The starting design is a 66-residue, three-helix minibinder against bS6, a protein of the bacterial small ribosomal subunit.

Target sequence: MRRYETISIIHPGVGEDVLNSISQKTAEIIEKEAGTIITVDNWGLKKLAYPINKEQQGYYIYTEYAAVPSAVAEMERIFKIDDNVLKFMTIKLQEVYDPNKAVKSSLTARAHDDADEAESDEDE

Starting binder: QSPEEILLEFMRQMMGRKNYTLEQLEQKKEFVYEVFVGEAPEEDKKKMEEIIERFFKEKEKEVENQ

Predicted structure:
């Protein structure tokens, strides 16, 4: 299972319910194939430097997650057909990610040494 | 807030504190071009491109020096 991040720009005319529905659907797609959501960060309504599809603003949602590639493909397929999604991008962050052993989703830091006194299978 | 400031804020927020590979940086740069240059008036495109290239060159050097 791999770690990914996706940033999406959502139509400014949607309400909070639609934003939450998009995030919920994304989580369902990922979790259906044994993935997990690591972080959902709603950056809120932001001005765009230049309009996208004549919109001057957009909601930015950042999602970090673990998924199999087929779940990512399905999520992106749904984004492509969703008129409320102006733009999106997915980046693979990590080739091998074990959500059952992931106590740290960030890169290694010195604070990990203090937190890693518990028996972990991974050396971080 | 100027288009330049919006671009810089977005790129900084998009990068966060994560280290990215050169391939990942290239994908992020392509997205930034699509959102900020693709929709820009022709007279602004060169300036936006210069800001994007300078930002990503700096990030790429950080990766190469790791």
């Amino acid at each position: 299972m791999r770690r990914y991040e996706t940033i999406s720009i959502i139509h400014p005319g949607v309400g909070e319910d639609v934003l939450n529905s998009i995030s919920q659907k994304t989580a369902e797609i990922i979790e259906k194939e044994a993935g997990t959501i690591i972080t959902v960060d709603n950056w809120g309504l932001k001005k765009l430097a230049y309009p996208i599809n004549k919109e001057q603003q957009g909601y930015y949602i950042y999602t970090e997650y673990a998924a199999v590639p087929s779940a990512v493909a399905e999520m992106e397929r749904i984004f492509k057909i969703d008129d409320n999604v102006l733009k999106f991008m997915t980046i693979k962050l990590q080739e091998v990610y074990d959500p059952n052993k992931a106590v740290k989703s960030s890169l290694t830091a010195r604070a990990h040494d203090d937190a890693d006194e518990a028996e972990s299978d991974e050396d971080e | 807030q100027s288009p330049e400031e919006i671009l810089l804020e977005f790129m900084r927020q998009m990068m966060g504190r994560k280290n990215y590979t050169l391939e990942q940086l290239e994908q992020k740069k392509e997205f930034v071009y699509e959102v900020f240059v693709g929709e820009a008036p022709e007279e602004d495109k060169k300036k936006m491109e210069e800001i994007i290239e300078r930002f990503f060159k700096e990030k790429e050097k950080e990766v190469e020096n790791q």

The binder lies across the target's strands and a neighbouring loop. Its first helix rests I6 against target K47, L48 and A49, and F10 against target I7, W43 and Y60. Its second sets F31 among target I7, K87, F88 and M89, while its third meets target Y50. All structures and outcomes here come from computation, and none has been checked by experiment.

Each design mutates the baseline, the best design so far, and its mutations carry forward only if it becomes the new baseline.

## Design 1

What does K18V+V35T do, in the first loop and helix 2?

Prediction: The score is essentially unchanged. Position 18 trades a salt bridge with target E64 for contact with V103, and position 35 moves from target I9 to K87. The exchanges may offset each other.

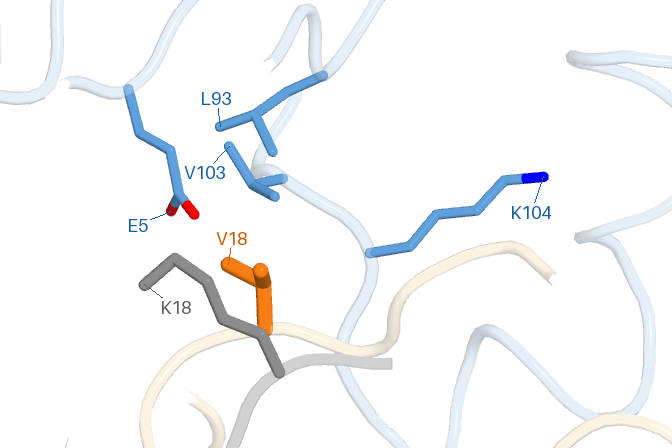
K18V near target E5 and V103, with the old binder overlaid on the new pose (old side chain gray, new orange, target residues blue). The close-ups each come from a single predicted structure, whose polar contacts are dashed; only those that persist from model to model count as bonds in the text.

## Design 2

How do aromatic rings in helices 1 and 2, P3Y+K28F, fare?

Prediction: The modelled interface deteriorates. Binder Y3 keeps proline's neighbours, but F28 merely rests against target E5 and I91. Losing lysine's salt bridge to that glutamate may be the cost.

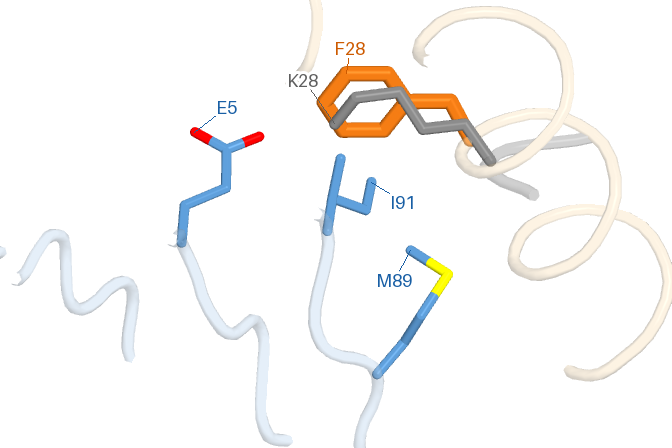
K28F beside target E5, M89 and I91.

## Design 3

What about P3W+F10M, both in helix 1?

Prediction: The design is about level with the baseline. Binder W3 stays on target A49 and Y50. M10 keeps target Y60 but exchanges I7 and W43 for K46. A new hydrogen bond from binder E39 to the target's N53 backbone may compensate.

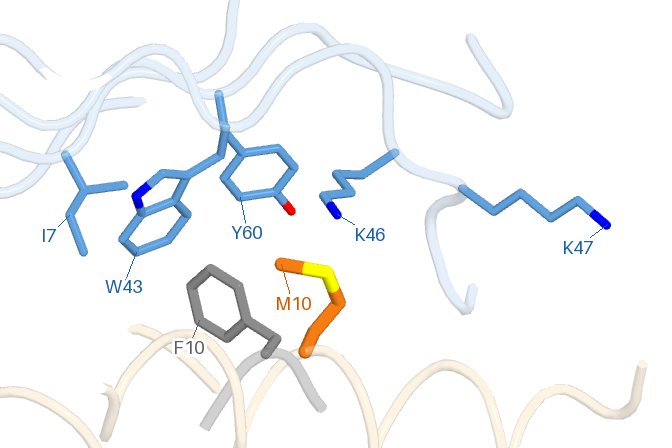
F10M among target W43, K46 and Y60.

## Design 4

What follows from K28I+E34D in helix 2?

Prediction: A predicted gain makes this the baseline. Binder I28 gives up the salt bridge to target E5 but stays against I91, while the shorter D34 still pairs with target K87. A compact hydrophobic residue plausibly suits I91, though neither mutation is tested alone.

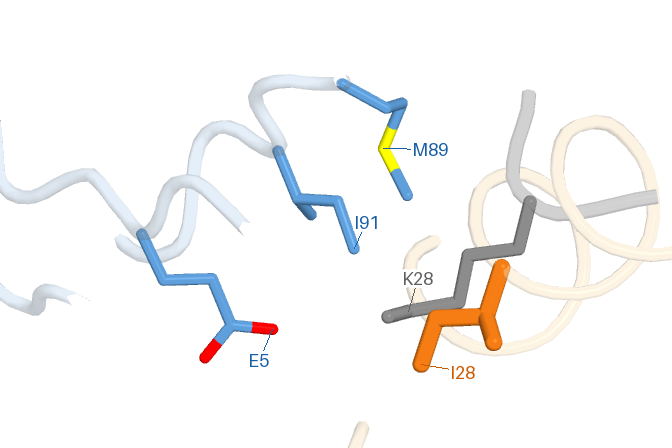
K28I beside target E5, M89 and I91.

## Design 5

How does the same helix respond to I28M+F31V?

Prediction: Predicted affinity falls sharply. Binder M28 still touches target I91, but V31 meets M89 and I91 without reaching I7, suggesting that valine is too short. Binder D34 also loses its salt bridge.

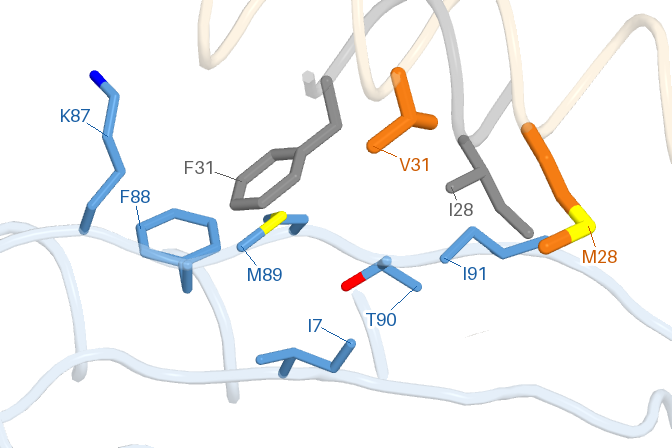
I28M+F31V near target I7, M89 and I91.

## Design 6

And Q24F+F31Y, also in helix 2?

Prediction: It is inferior by the score. Binder F24 cannot reproduce glutamine's hydrogen bond to the target's L93 backbone, and Y31 keeps target M89 but loses I7. The pose shifts, and binder K18 and Y20 part from target E64 and E5, respectively.

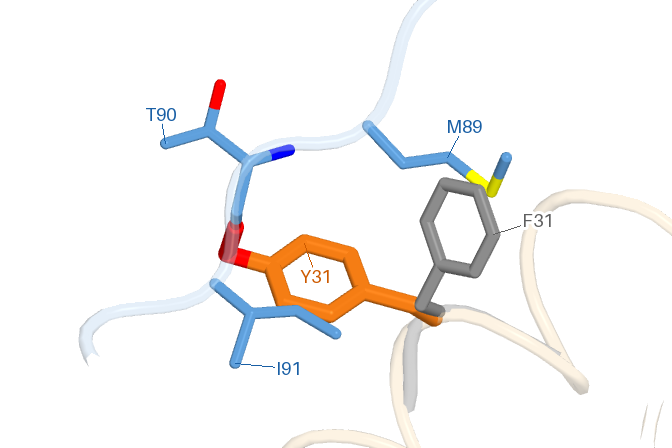
F31Y near target M89 and I91, with the old binder overlaid on the new pose.

## Design 7

What happens with N19P+Q27G, in the first loop and helix 2?

Prediction: The modelled interface improves, and both mutations carry forward. Position 19 has no lasting target contact either way, and G27 only grazes target M89 and I91, so their contacts do not explain the result. Proline may steady the loop, where binder K18 gains a hydrogen bond to target Y62.

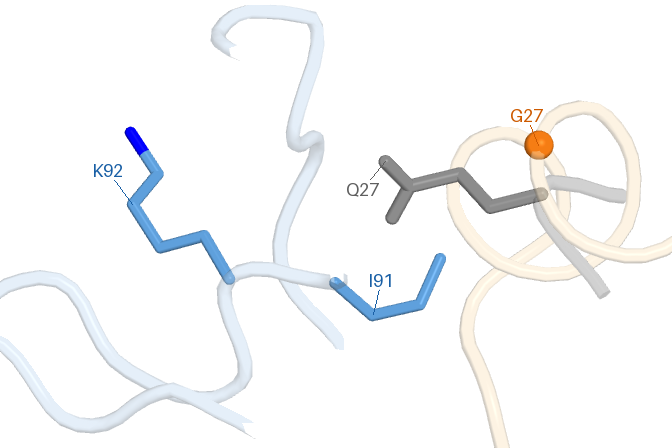
Q27G beside target I91 and K92.

## Design 8

Where does another loop proline lead, in R17P+F31Y?

Prediction: The predicted loss is large. Binder P17 forfeits arginine's salt bridge to target D41 and its contact with Y62. Binder Y31 retains target I7 and M89 but loses I9, K87 and F88, perhaps because its hydroxyl fits this largely nonpolar patch poorly.

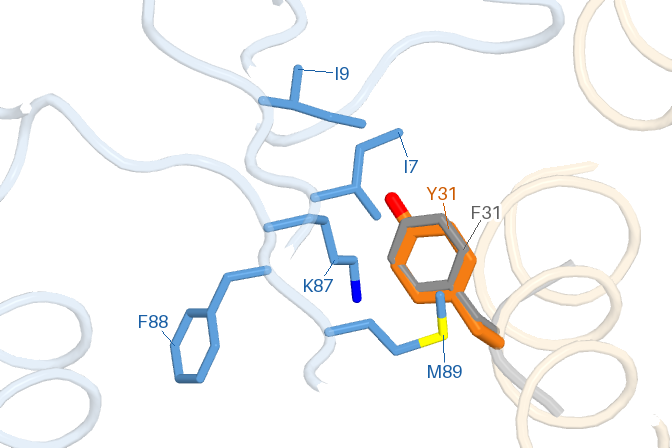
F31Y among target I7, I9, K87, F88 and M89.

## Design 9

What comes of R17K+E39Y, one mutation in each loop?

Prediction: Predicted affinity rises, giving a new baseline. Binder Y39 keeps target I52 and replaces glutamate's salt bridge to K87 with a hydrogen bond and close contact. A ring against lysine's long side chain may outweigh what is lost, since binder K17 makes no persistent target contact.

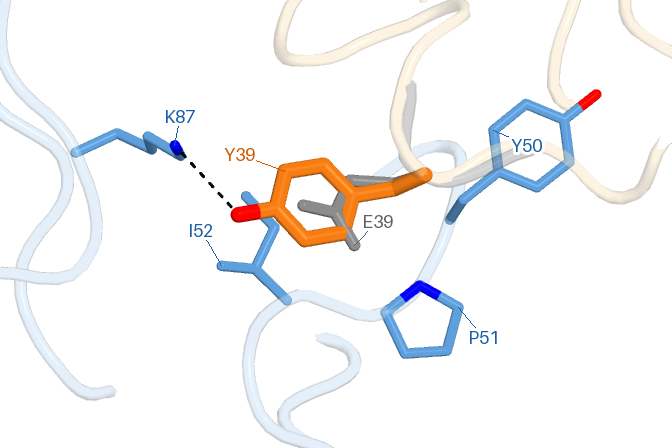
E39Y beside target I52 and K87.

## Design 10

How do helices 1 and 2 take E9W+Q24T?

Prediction: The modelled interface deteriorates badly. Binder W9 touches target W43, K46 and Y60 but sacrifices the K46 salt bridge. The shorter T24 keeps a hydrogen bond to the target's K92 backbone, losing L93 and I91, and binder Y20 leaves target E5. The added bulk apparently cannot repay these losses.

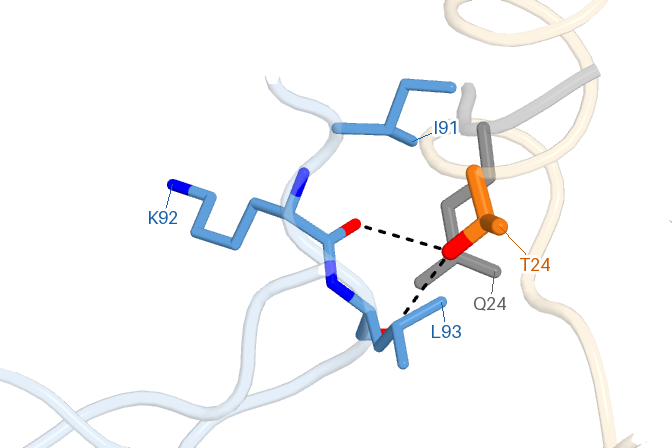
Q24T beside target I91, K92 and L93.

## Design 11

What about hydrophobic swaps in helices 1 and 3, I6L+M48F?

Prediction: The result is a predicted loss. Binder L6 holds target K47 and A49 but misses L48, while F48 remains on target Y50. Isoleucine's branching may fit better, although the pair cannot be separated.

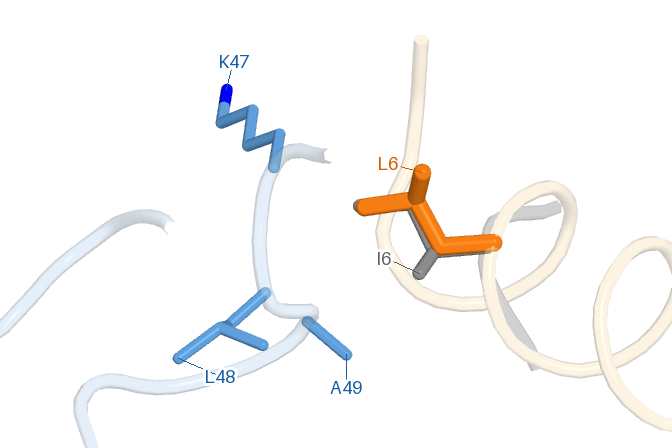
I6L against target K47, L48 and A49.

## Design 12

What if tyrosine comes with a smaller helix 2 neighbour, F31Y+V35A?

Prediction: This design is far inferior by the score. Binder A35 meets target K87, which valine only brushes, but Y31 loses target I7 and F88. Binder Y39 loses its hydrogen bond too. Extra room does not appear to rescue tyrosine.

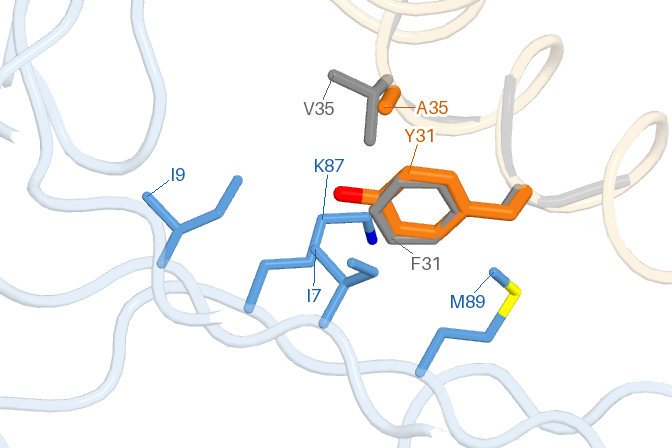
F31Y+V35A near target I7, K87 and M89, with the old binder overlaid on the new pose.

## Design 13

How much does Q13H+I28L, in helices 1 and 2, matter?

Prediction: Predicted affinity falls steeply. Binder H13 stays on target W43, while L28 keeps target I91 but loses M89. Binder Q24 also lets go of target I91 and the K92 backbone, hinting that shape at position 28 helps seat the helix.

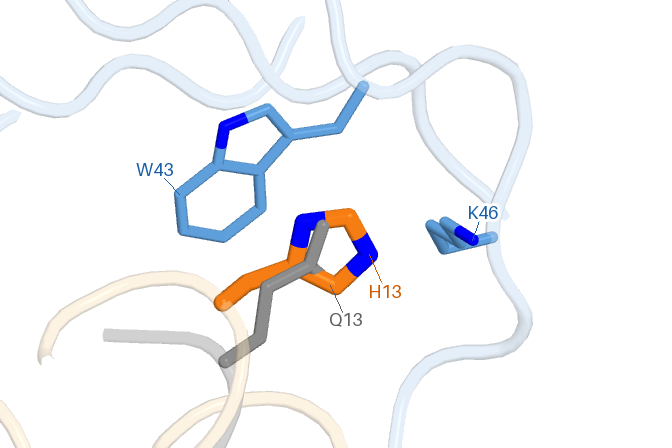
Q13H near target W43 and K46, with the old binder overlaid on the new pose.

## Design 14

What does replacing two helix 2 rings, F31M+F36V, bring?

Prediction: It brings a large predicted loss. Binder M31 exchanges target K87 and F88 for I91, and V36 adds target Y50 to A49. The binder shifts, and its K18 loses bonds to target E5 and Y62. The rings may help hold the pose.

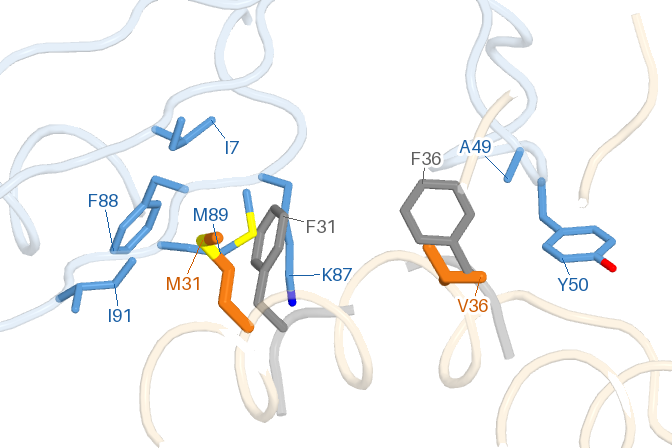
F31M+F36V near target I7, A49, Y50 and M89.

## Design 15

How does Q13E+Y39W fare, in helix 1 and the second loop?

Prediction: By the score, it is much inferior. Binder E13 still touches target W43 but brings negative charge near D41, probably causing repulsion. Binder W39 contacts target I52, N53 and K87 without tyrosine's hydrogen bond.

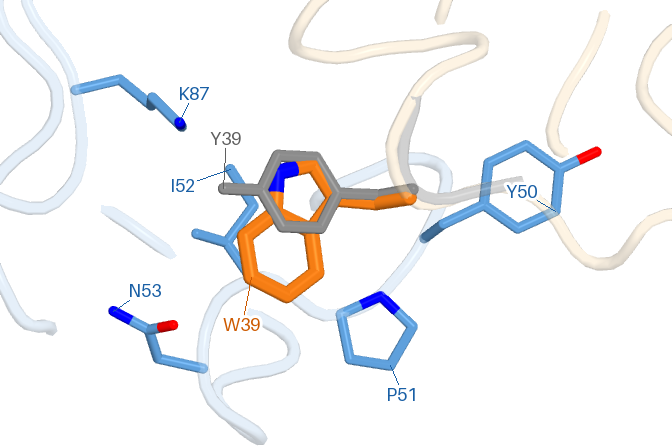
Y39W beside target I52, N53 and K87.

## Design 16

What results from Y20L+Q24E, in the first loop and helix 2?

Prediction: The modelled interface deteriorates severely. Binder L20 loses tyrosine's hydrogen bond and contact with target E5. Binder E24 puts a like charge near that same residue and, lacking glutamine's amide, loses the backbone hydrogen bonds. Either could contribute.

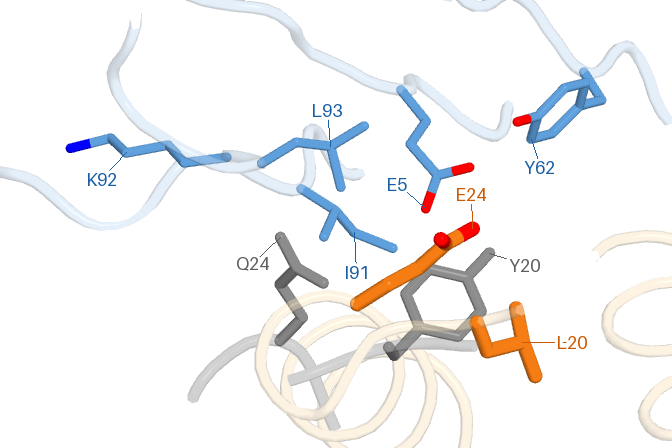
Y20L+Q24E near target E5, K92 and L93.

## Design 17

What do polar residues in helix 2, G27D+F31N, do?

Prediction: Predicted affinity falls a long way. Binder D27 settles on target I91, but N31 retains only target M89, losing I7, K87 and F88. A small amide seems a poor substitute for the ring.

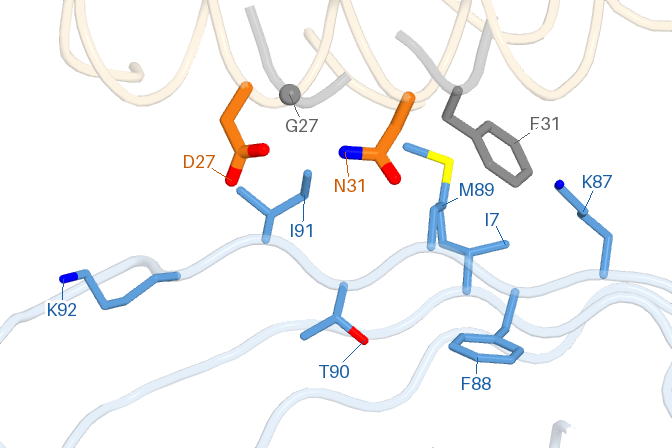
G27D+F31N near target I7, M89 and I91.

## What the target wants

The best design is design 9, carrying R17K+N19P+Q27G+K28I+E34D+E39Y. It is far superior to the start by the score, with a confidently predicted interface.

Final binder: QSPEEILLEFMRQMMGKKPYTLEQLEGIKEFVYDVFVGYAPEEDKKKMEEIIERFFKEKEKEVENQ

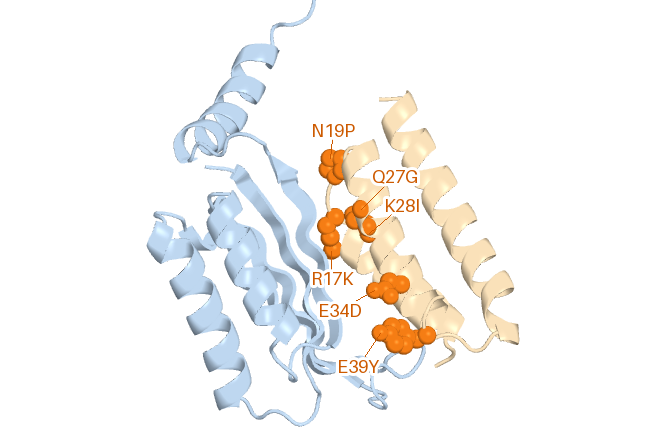
The final complex, with the target pale blue, the binder pale orange and mutated side chains as orange spheres.

The predictions favor a closely fitted hydrophobic centre: binder F31 against target I7, K87, F88 and M89, and binder I28 against target M89 and I91. Every design replacing F31 scores worse, even with tyrosine, though each includes a second mutation. Alongside, binder I6 covers target K47 to A49, binder F10 meets target W43 and Y60, and helix 3 holds target Y50.

Around this centre, they favor specific polar partners: binder Q24 for the target's K92 and L93 backbone, binder K18 and Y20 for target E5, binder E9 for target K46, and binder D34 and Y39 for target K87. They disfavor acidic side chains near target E5 or D41, and bulk added at the expense of hydrogen bonds. Because all mutations come in pairs, these preferences remain inferences.